Biochemist: The target is an ArsR family transcriptional regulator from Pseudomonadota: MAIPLPAEGQPAVIKTDETFESAAELFRVMSAPMRLKIINCLCDGEKNVSYLLTRVHTTQPNMSQHLNTLYQAGLVAKRREGVQIFYRIADQRIVAICEAVCHDIAAKAAS

The starting antibody Fv, with heavy (HC) and light (LC) chains each numbered sequentially, is: VH: QVQLVQSGAEVKKPGASVKVSCKAFGYTFTDFSMHWVRQAPGQGLEWVGWISPNIGHTTYAQKFQGRVTMTRDTSISTAYMELSRLRSDDTAVYYCARALNDDRILGIWGQGTMVTVSS VL: DIQMTQSPSSVSASVGDRVTIACRASESINNFLNWYQQRPGKAPQLLIYAASNLQSGVPSRFSGSGSGTDFTLTINSLQPEDFATYYCQQGGQLPLTFGGGTKLEIK

The predicted pose of the binder on its target:
């Protein structure tokens, strides 16, 4: 779900230095093409690592490193099921950000 | 027999700090995330934050950012929560809670530590 | 942050009754909703996880249902030991947030 732009006349949310620092960290975590691909794969539900490796061309250690970066930032959640680990989106803002930017880039390239 | 045992009750003055401990028994301490949740007297439950004991990474609720520090000592299977610049509205029972296999399900709770902040 | 609204805030019922407690999330949390029971003076205890799964050792008279934003905890054939406060909690995103609680009083 894309984050809508504020409508004219809506009250401004008070933003602090902590607000901007948190936003910058979010963008830093999202700023890797590999992590954007992983987010895209998780948009429609949780996936295990094996599934992600079929869709995102990288090694298992590199995939695990990126998943851990997303997990430690709170952007994905994980659960263990036997020997498998399933990941899911745990911050809907990153889905909205990715849709707002990546969809537009892809649509322009296709035209 | 998985169990979390917390340190005893604390009475503090405003402006002080408190450090609550949570010792884990009966499982591999580094395999599961540890959460901290508080409950003011007669009130509901409020999430404070969590720590991954394997690597020590933390996330705090925004309300506590800058005042709370969560740490752990893996050699003694103990998690800690320190809250600084205490105010009277920090008076609460502070619980540690271990996650299940899903890190957002709080399956095992300590007995709680009462922290009272009064002048 | 996801706000969790529980209703009712309290309920009185008799032993043997069926009680239903509602929990609503301010945005979709899929099925990542957990229920806890807290008896007076005790720590909370997990009852139900992922909306409908009974935690080990929890009596079968407890059940959970719902998905998306609307969730229900049901207690069939209420027992005297069920006198407690019940909390829902979402695990869909951080920070984890709890409902305000429902105090169950048994007549």
């Amino acid at each position: 779900m894309a984050i809508p732009l504020p409508a004219e006349g809506q009250p401004a949310v008070i933003k602090t230095d902590e607000t901007f620092e948190s936003a910058a960290e979010l963008f830093r975590v999202m700023s890797a093409p590999m992590r954007l691909k992983i987010i895209n794969c998780l948009c429609d539900g949780e996936k295990n690592v094996s599934y992600l490796l079929t869709r995102v061309h990288t090694t298992q250690p590199n995939m695990s490193q990126h998943l851990n970066t997303l997990y430690q930032a709170g952007l994905v959640a994980k659960r263990r099921e036997g020997v498998q680990i399933f990941y899911r989106i745990a911050d809907q803002r990153i889905v909205a950000i990715c849709e707002a930017v990546c969809h537009d880039i892809a649509a322009k390239a296709a035209s | 027999q998985v169990q979390l045992v917390q340190s005893g009750a604390e009475v503090k003055k405003p402006g002080a700090s408190v450090k609550v401990s949570c010792k884990a028994f009966g499982y591999t301490f580094t395999d599961f995330s540890m959460h901290w949740v508080r409950q003011a007297p007669g009130q509901g439950l409020e999430w404070v934050g969590w720590i991954s004991p394997n690597i020590g990474h933390t996330t705090y609720a925004q309300k506590f950012q800058g005042r709370v520090t969560m740490t752990r000592d893996t050699s003694i299977s103990t998690a800690y929560m320190e809250l600084s610049r205490l105010r009277s509205d920090d008076t609460a029972v502070y619980y540690c809670a271990r996650a299940l296999n899903d890190d957002r399900i709080l399956g095992i709770w300590g007995q709680g530590t009462m922290v009272t902040v009064s002048s | 942050d996801i706000q969790m609204t529980q209703s009712p805030s309290s309920v009185s019922a008799s032993v043997g009754d069926r009680v239903t407690i509602a929990c609503r999330a301010s945005e979709s949390i899929n099925n990542f909703l957990n229920w806890y029971q807290q008896r007076p003076g005790k720590a909370p205890q997990l009852l139900i996880y992922a909306a409908s799964n009974l935690q080990s050792g929890v009596p079968s008279r407890f059940s959970g249902s719902g998905s998306g934003t609307d969730f229900t905890l049901t207690i069939n054939s209420l027992q005297p030991e069920d006198f407690a406060t019940y909390y829902c909690q979402q695990g869909g995103q951080l920070p984890l947030t709890f409902g305000g609680g429902t105090k169950l009083e048994i007549k």

Structural biologist: All structures and binding effects here come from computation, with nothing measured in an assay.

Biochemist: What does HC I55F, in CDR-H2, do to the starting design?

Structural biologist: It is predicted to be very harmful. HC I55 only grazes target Q72, and the variant cannot be placed reliably on the target. That faint original contact doesn't explain so large a loss.

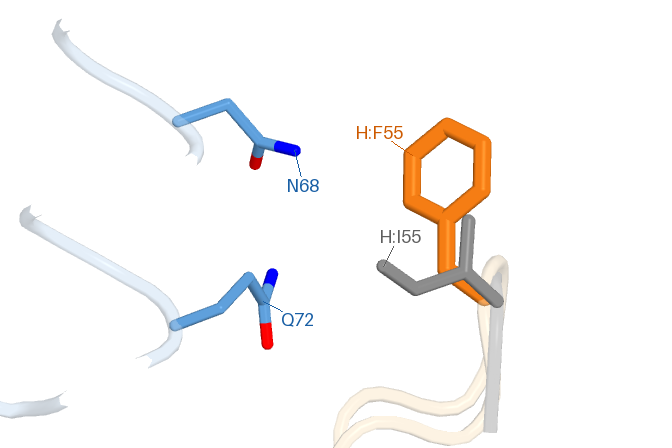
HC I55F overlaid on the earlier pose, with the old side chain gray, the new one orange, and target N68 and Q72 blue. The close-ups each come from a single predicted structure, whose polar contacts are dashed; only those that persist from model to model count as bonds in the text.

Biochemist: What about HC I55V together with HC D102L, in CDR-H3?

Structural biologist: The pair is predicted to destabilize the complex severely. HC D102 rests against target R79 and forms a salt bridge with target R88, which leucine cannot do. Losing that charge is a plausible cause, but there is no trustworthy pose, and the smaller HC V55 may share the blame.

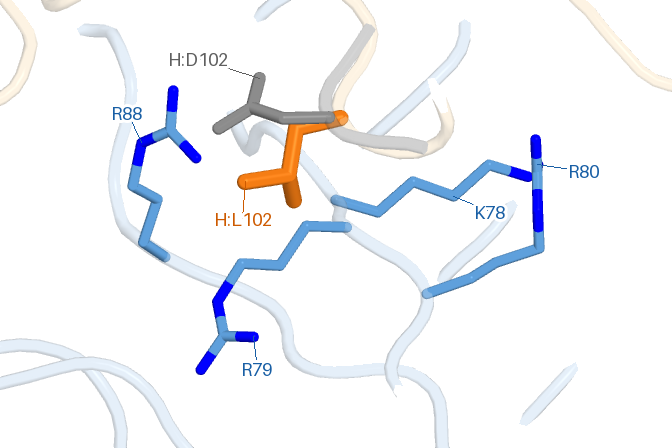
HC D102L overlaid on the earlier pose, with target K78, R79, R80 and R88.

Biochemist: And HC N101D in CDR-H3 with LC F32Y in CDR-L1?

Structural biologist: They are predicted to be harmless, without benefit, so the start remains the working design. HC 101 keeps its backbone hydrogen bond to target R80 and trades its other hydrogen bond there for a salt bridge. Either ring at LC 32 lies against target R88.

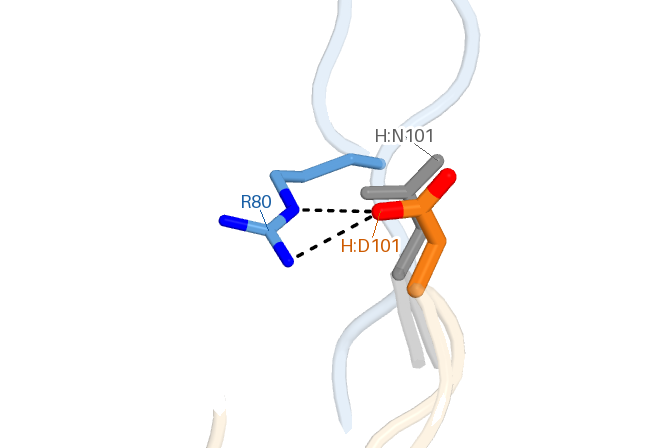
HC N101D beside target R80.

Biochemist: How does LC G92D, in CDR-L3, fare?

Structural biologist: It is predicted to be strongly destabilizing. The glycine just brushes target I89 and A90, and the variant has no dependable pose. Perhaps a charged side chain fits poorly there, or the loop needs glycine's flexibility.

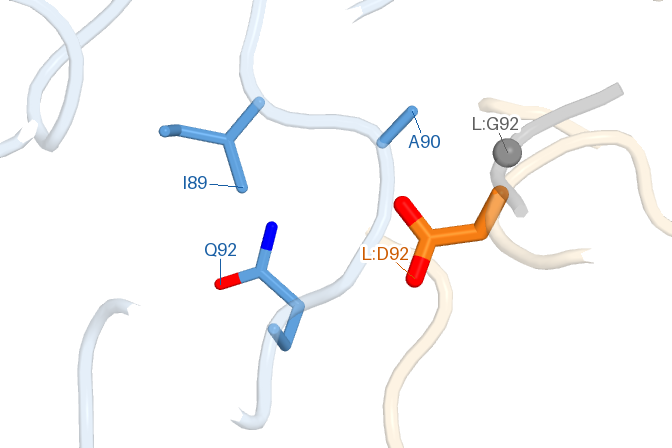
LC G92D with target I89, A90 and Q92.

Biochemist: What happens with HC R104F, in CDR-H3?

Structural biologist: This mutation is predicted to stabilize the complex greatly, and it enters the working design. The arginine touches target A77 but puts its positive charge near target R88. Phenylalanine contacts both target A77 and A90, so it probably relieves repulsion while covering a small nonpolar patch. Elsewhere, HC H57 exchanges a hydrogen bond to target Q72 for contacts with target A73 and G74, and HC F32 leaves target R80.

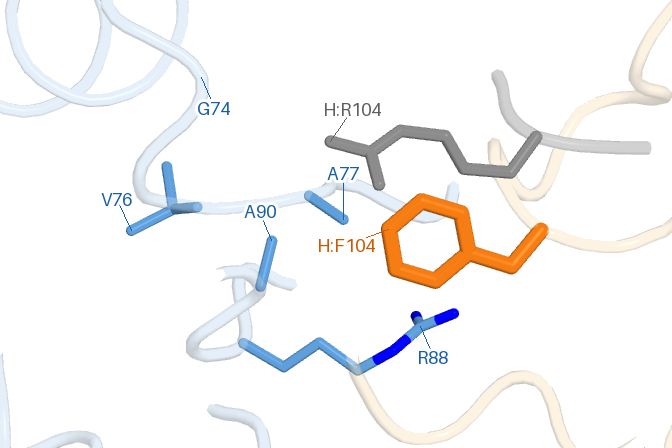
HC R104F among target G74, V76, A77, R88 and A90.

Biochemist: On that background, what does LC G91T do in CDR-L3?

Structural biologist: A large destabilization is predicted. Both residues hydrogen-bond to target R88 through their backbone, and the only contact lost is between HC H57 and target G74. That hardly accounts for the effect, though a branched side chain might strain the loop.

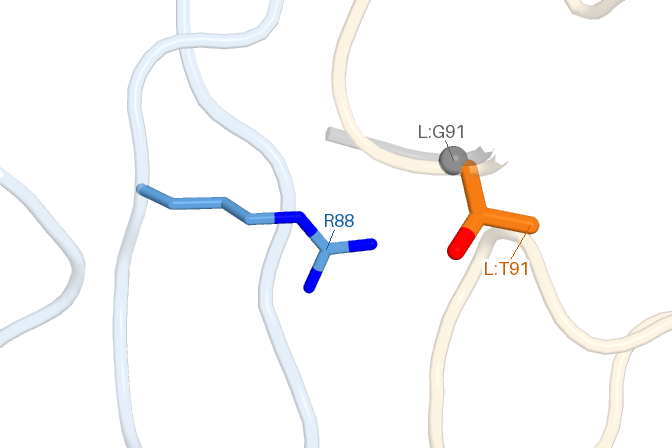
LC G91T beside target R88.

Biochemist: Suppose HC I55F is now combined with LC Q93Y, in CDR-L3?

Structural biologist: Together they are predicted to be helpful, and both are carried forward. HC 55 lies against target Q72 before and after. The tyrosine keeps glutamine's contact with target Q92 and also reaches target A90, which LC L94 stops packing against. LC I2 and LC E27 gain contacts with target Q92, while HC H57 loses some of its own. Broader light-chain coverage may explain the gain, but neither mutation is isolated here. The earlier penalty for HC F55 apparently depends on its surroundings.

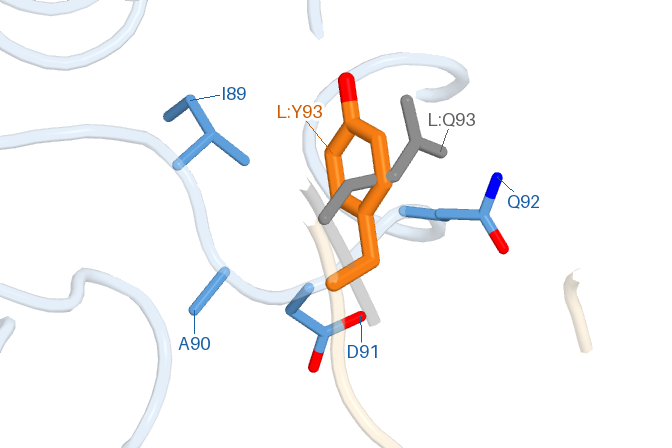
LC Q93Y with target I89, A90, D91 and Q92.

Biochemist: What does HC F55T do from there?

Structural biologist: It is predicted to be neutral, so phenylalanine stays. Threonine only skims target Q72, where the ring makes fuller contact. The ring therefore seems to add little at this stage, which points indirectly to LC Y93 for the previous gain.

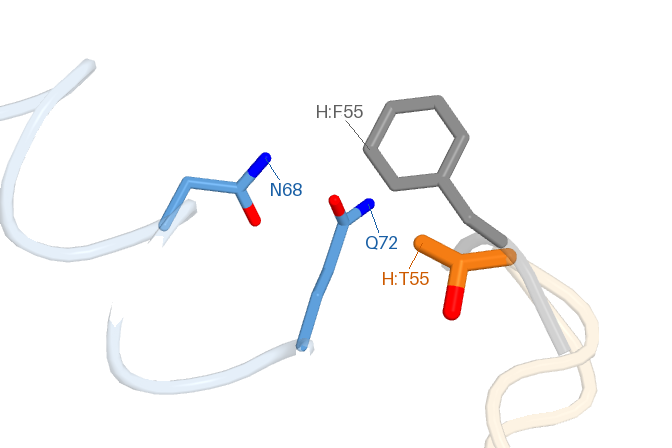
HC F55T with target N68 and Q72.

Biochemist: How about HC W50K, in CDR-H2, plus LC F32Q?

Structural biologist: This variant is predicted to be harmless, and the working design is unchanged. Neither residue at HC 50 makes much contact with target Y71. LC Q32 stays against target R88 and adds a hydrogen bond to it. HC S33 gains a hydrogen bond to target Y71, but HC D103 loses one to target K78 and HC F55 leaves target Q72. Gains and losses may cancel.

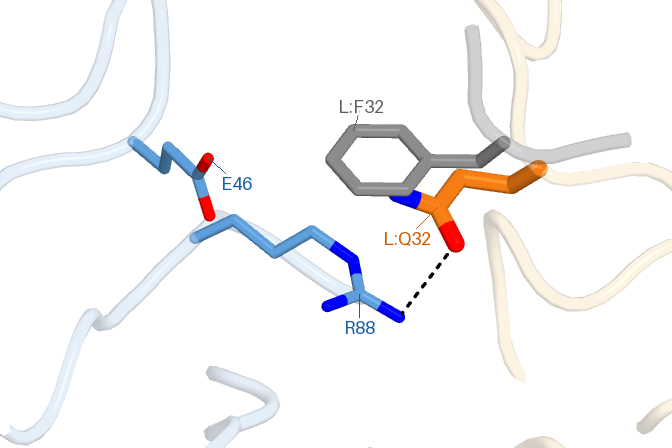
LC F32Q with target E46 and R88.

Biochemist: And HC S52I, also in CDR-H2?

Structural biologist: It is predicted to stabilize the complex and joins the working design. Serine scarcely reaches target Y71, whereas isoleucine settles against it, and HC F55 now touches it too. The likely benefit is a hydrophobic cluster around the tyrosine ring. Among other shifts, HC H57 regains target G74, and LC L94 replaces LC Y93 against target A90.

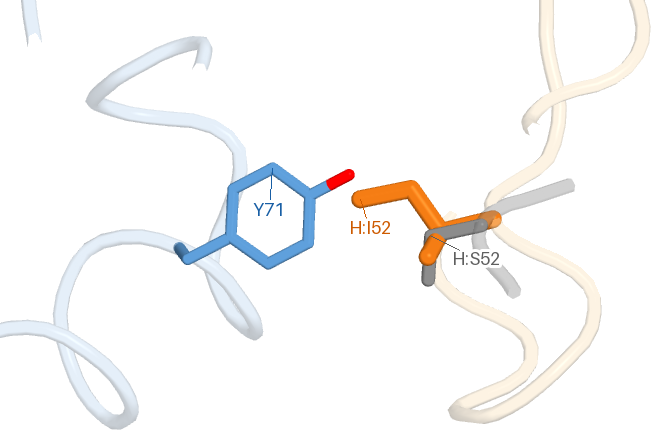
HC S52I beside target Y71.

Biochemist: What does HC N101D do alone?

Structural biologist: It is predicted to be harmless but no help, and asparagine is retained. Again a salt bridge replaces a hydrogen bond to target R80, while the backbone pairing and packing persist. The added attraction may be offset by the cost of stripping water from the charges.

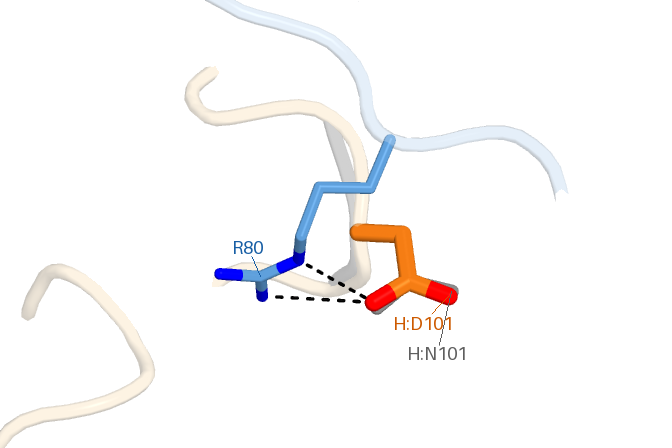
HC N101D with target R80.

Biochemist: What comes of HC F55N with LC Y93E?

Structural biologist: The combination is predicted to be harmful. HC N55 hydrogen-bonds to the backbone of target Q72 but lacks the ring's contact with target Y71. LC E93 gains a hydrogen bond to target Q92 as LC E27 loses its own. New polar bonds seem not to repay the lost aromatic surface, although either mutation could be responsible.

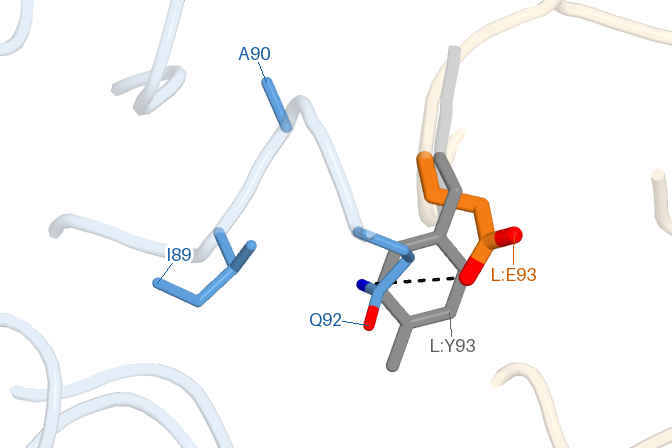
LC Y93E with target I89, A90 and Q92.

Biochemist: And HC D31E, in CDR-H1?

Structural biologist: Essentially no change in stability is predicted, so it is not kept. The aspartate is only marginally in touch with target R80, while the glutamate hydrogen-bonds to it through its backbone. That bond needs no longer side chain, since HC D31 makes it in the starting design.

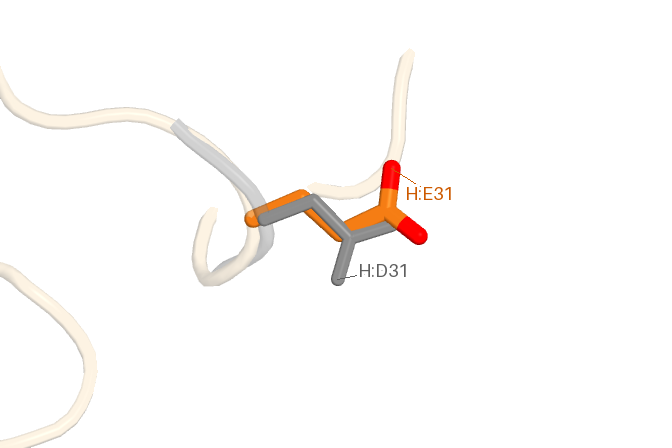
HC D31E, with no target residue near enough to be drawn.

Biochemist: How does HC H57W, in CDR-H2, fare with LC F32D?

Structural biologist: They are predicted to be highly harmful. Histidine lies along target Q72, A73 and G74. Tryptophan instead meets target N68, Y71 and Q72, and HC F55 loses its contacts with the latter two, suggesting that the larger ring displaces it. LC D32 forms a salt bridge with target R88 but gives up the ring's packing against target E46 and R88. The two effects cannot be separated.

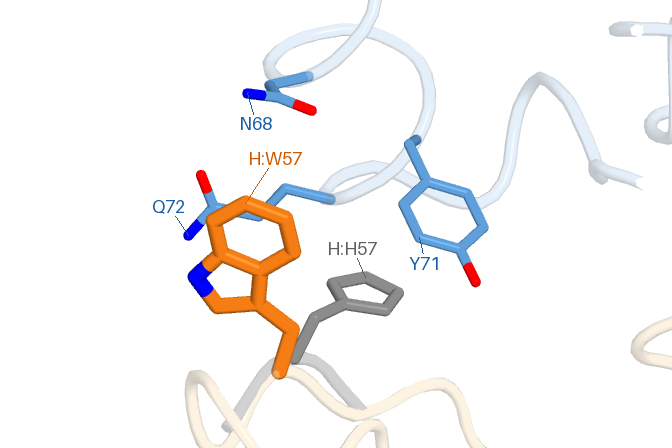
HC H57W with target N68, Y71 and Q72, the old binder overlaid on the new pose.

Biochemist: What about HC D103E, in CDR-H3?

Structural biologist: It is predicted to destabilize the complex. Both acids touch and hydrogen-bond to target Y71, and both pair backbones with target K78. Aspartate's side chain also bonds to that lysine's backbone, whereas glutamate's merely rests against the residue. The extra methylene probably spoils the geometry.

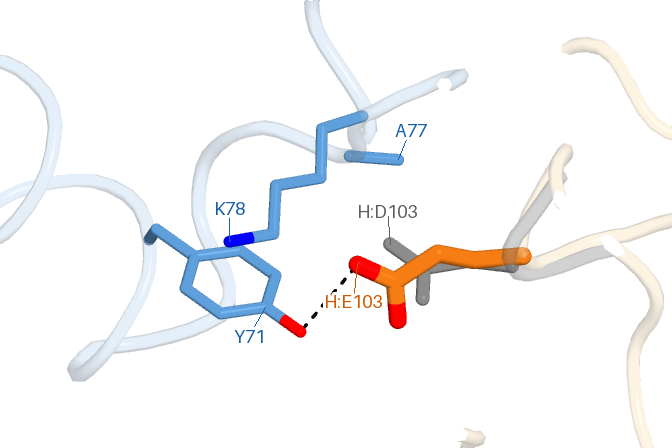
HC D103E with target Y71, A77 and K78.

Biochemist: Which design comes out best overall?

Structural biologist: The one carrying HC S52I, HC I55F, HC R104F and LC Q93Y. It is predicted to form a far more stable complex than the start, with a confidently modelled interface: VH: QVQLVQSGAEVKKPGASVKVSCKAFGYTFTDFSMHWVRQAPGQGLEWVGWIIPNFGHTTYAQKFQGRVTMTRDTSISTAYMELSRLRSDDTAVYYCARALNDDFILGIWGQGTMVTVSS VL: DIQMTQSPSSVSASVGDRVTIACRASESINNFLNWYQQRPGKAPQLLIYAASNLQSGVPSRFSGSGSGTDFTLTINSLQPEDFATYYCQQGGYLPLTFGGGTKLEIK

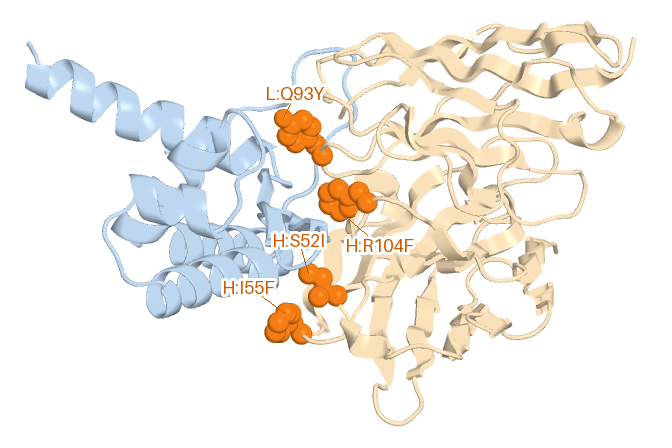
The final complex, with the target pale blue, the binder pale orange and side chains that differ from the start as orange spheres.

Biochemist: So what does this target want from a binder?

Structural biologist: The predictions favor a CDR-H3 that pairs backbones with the target strand carrying K78 and R80. HC 101 can be asparagine or aspartate, HC 103 prefers aspartate to glutamate, and HC 102 probably needs an acid facing target R88. The clearest gain comes from a nonpolar ring at HC 104, over target A77 and A90, in place of a positive charge.

Around that core, they favor hydrophobic HC I52 against the target's helical Y71, flanked by HC F55 and HC H57, with LC Y93 and LC E27 at target Q92. The case for these flanking and light-chain residues is less direct, resting mostly on contacts and paired mutations. CDR-L3 also supplies backbone hydrogen bonds to target R88 and A90, and fares best with glycine kept at LC 91 and LC 92.

They argue against combining a bulkier HC 57 with an acidic LC 32, or making both HC 55 and LC 93 smaller and polar. An extra salt bridge or hydrogen bond is not enough in itself to improve predicted binding.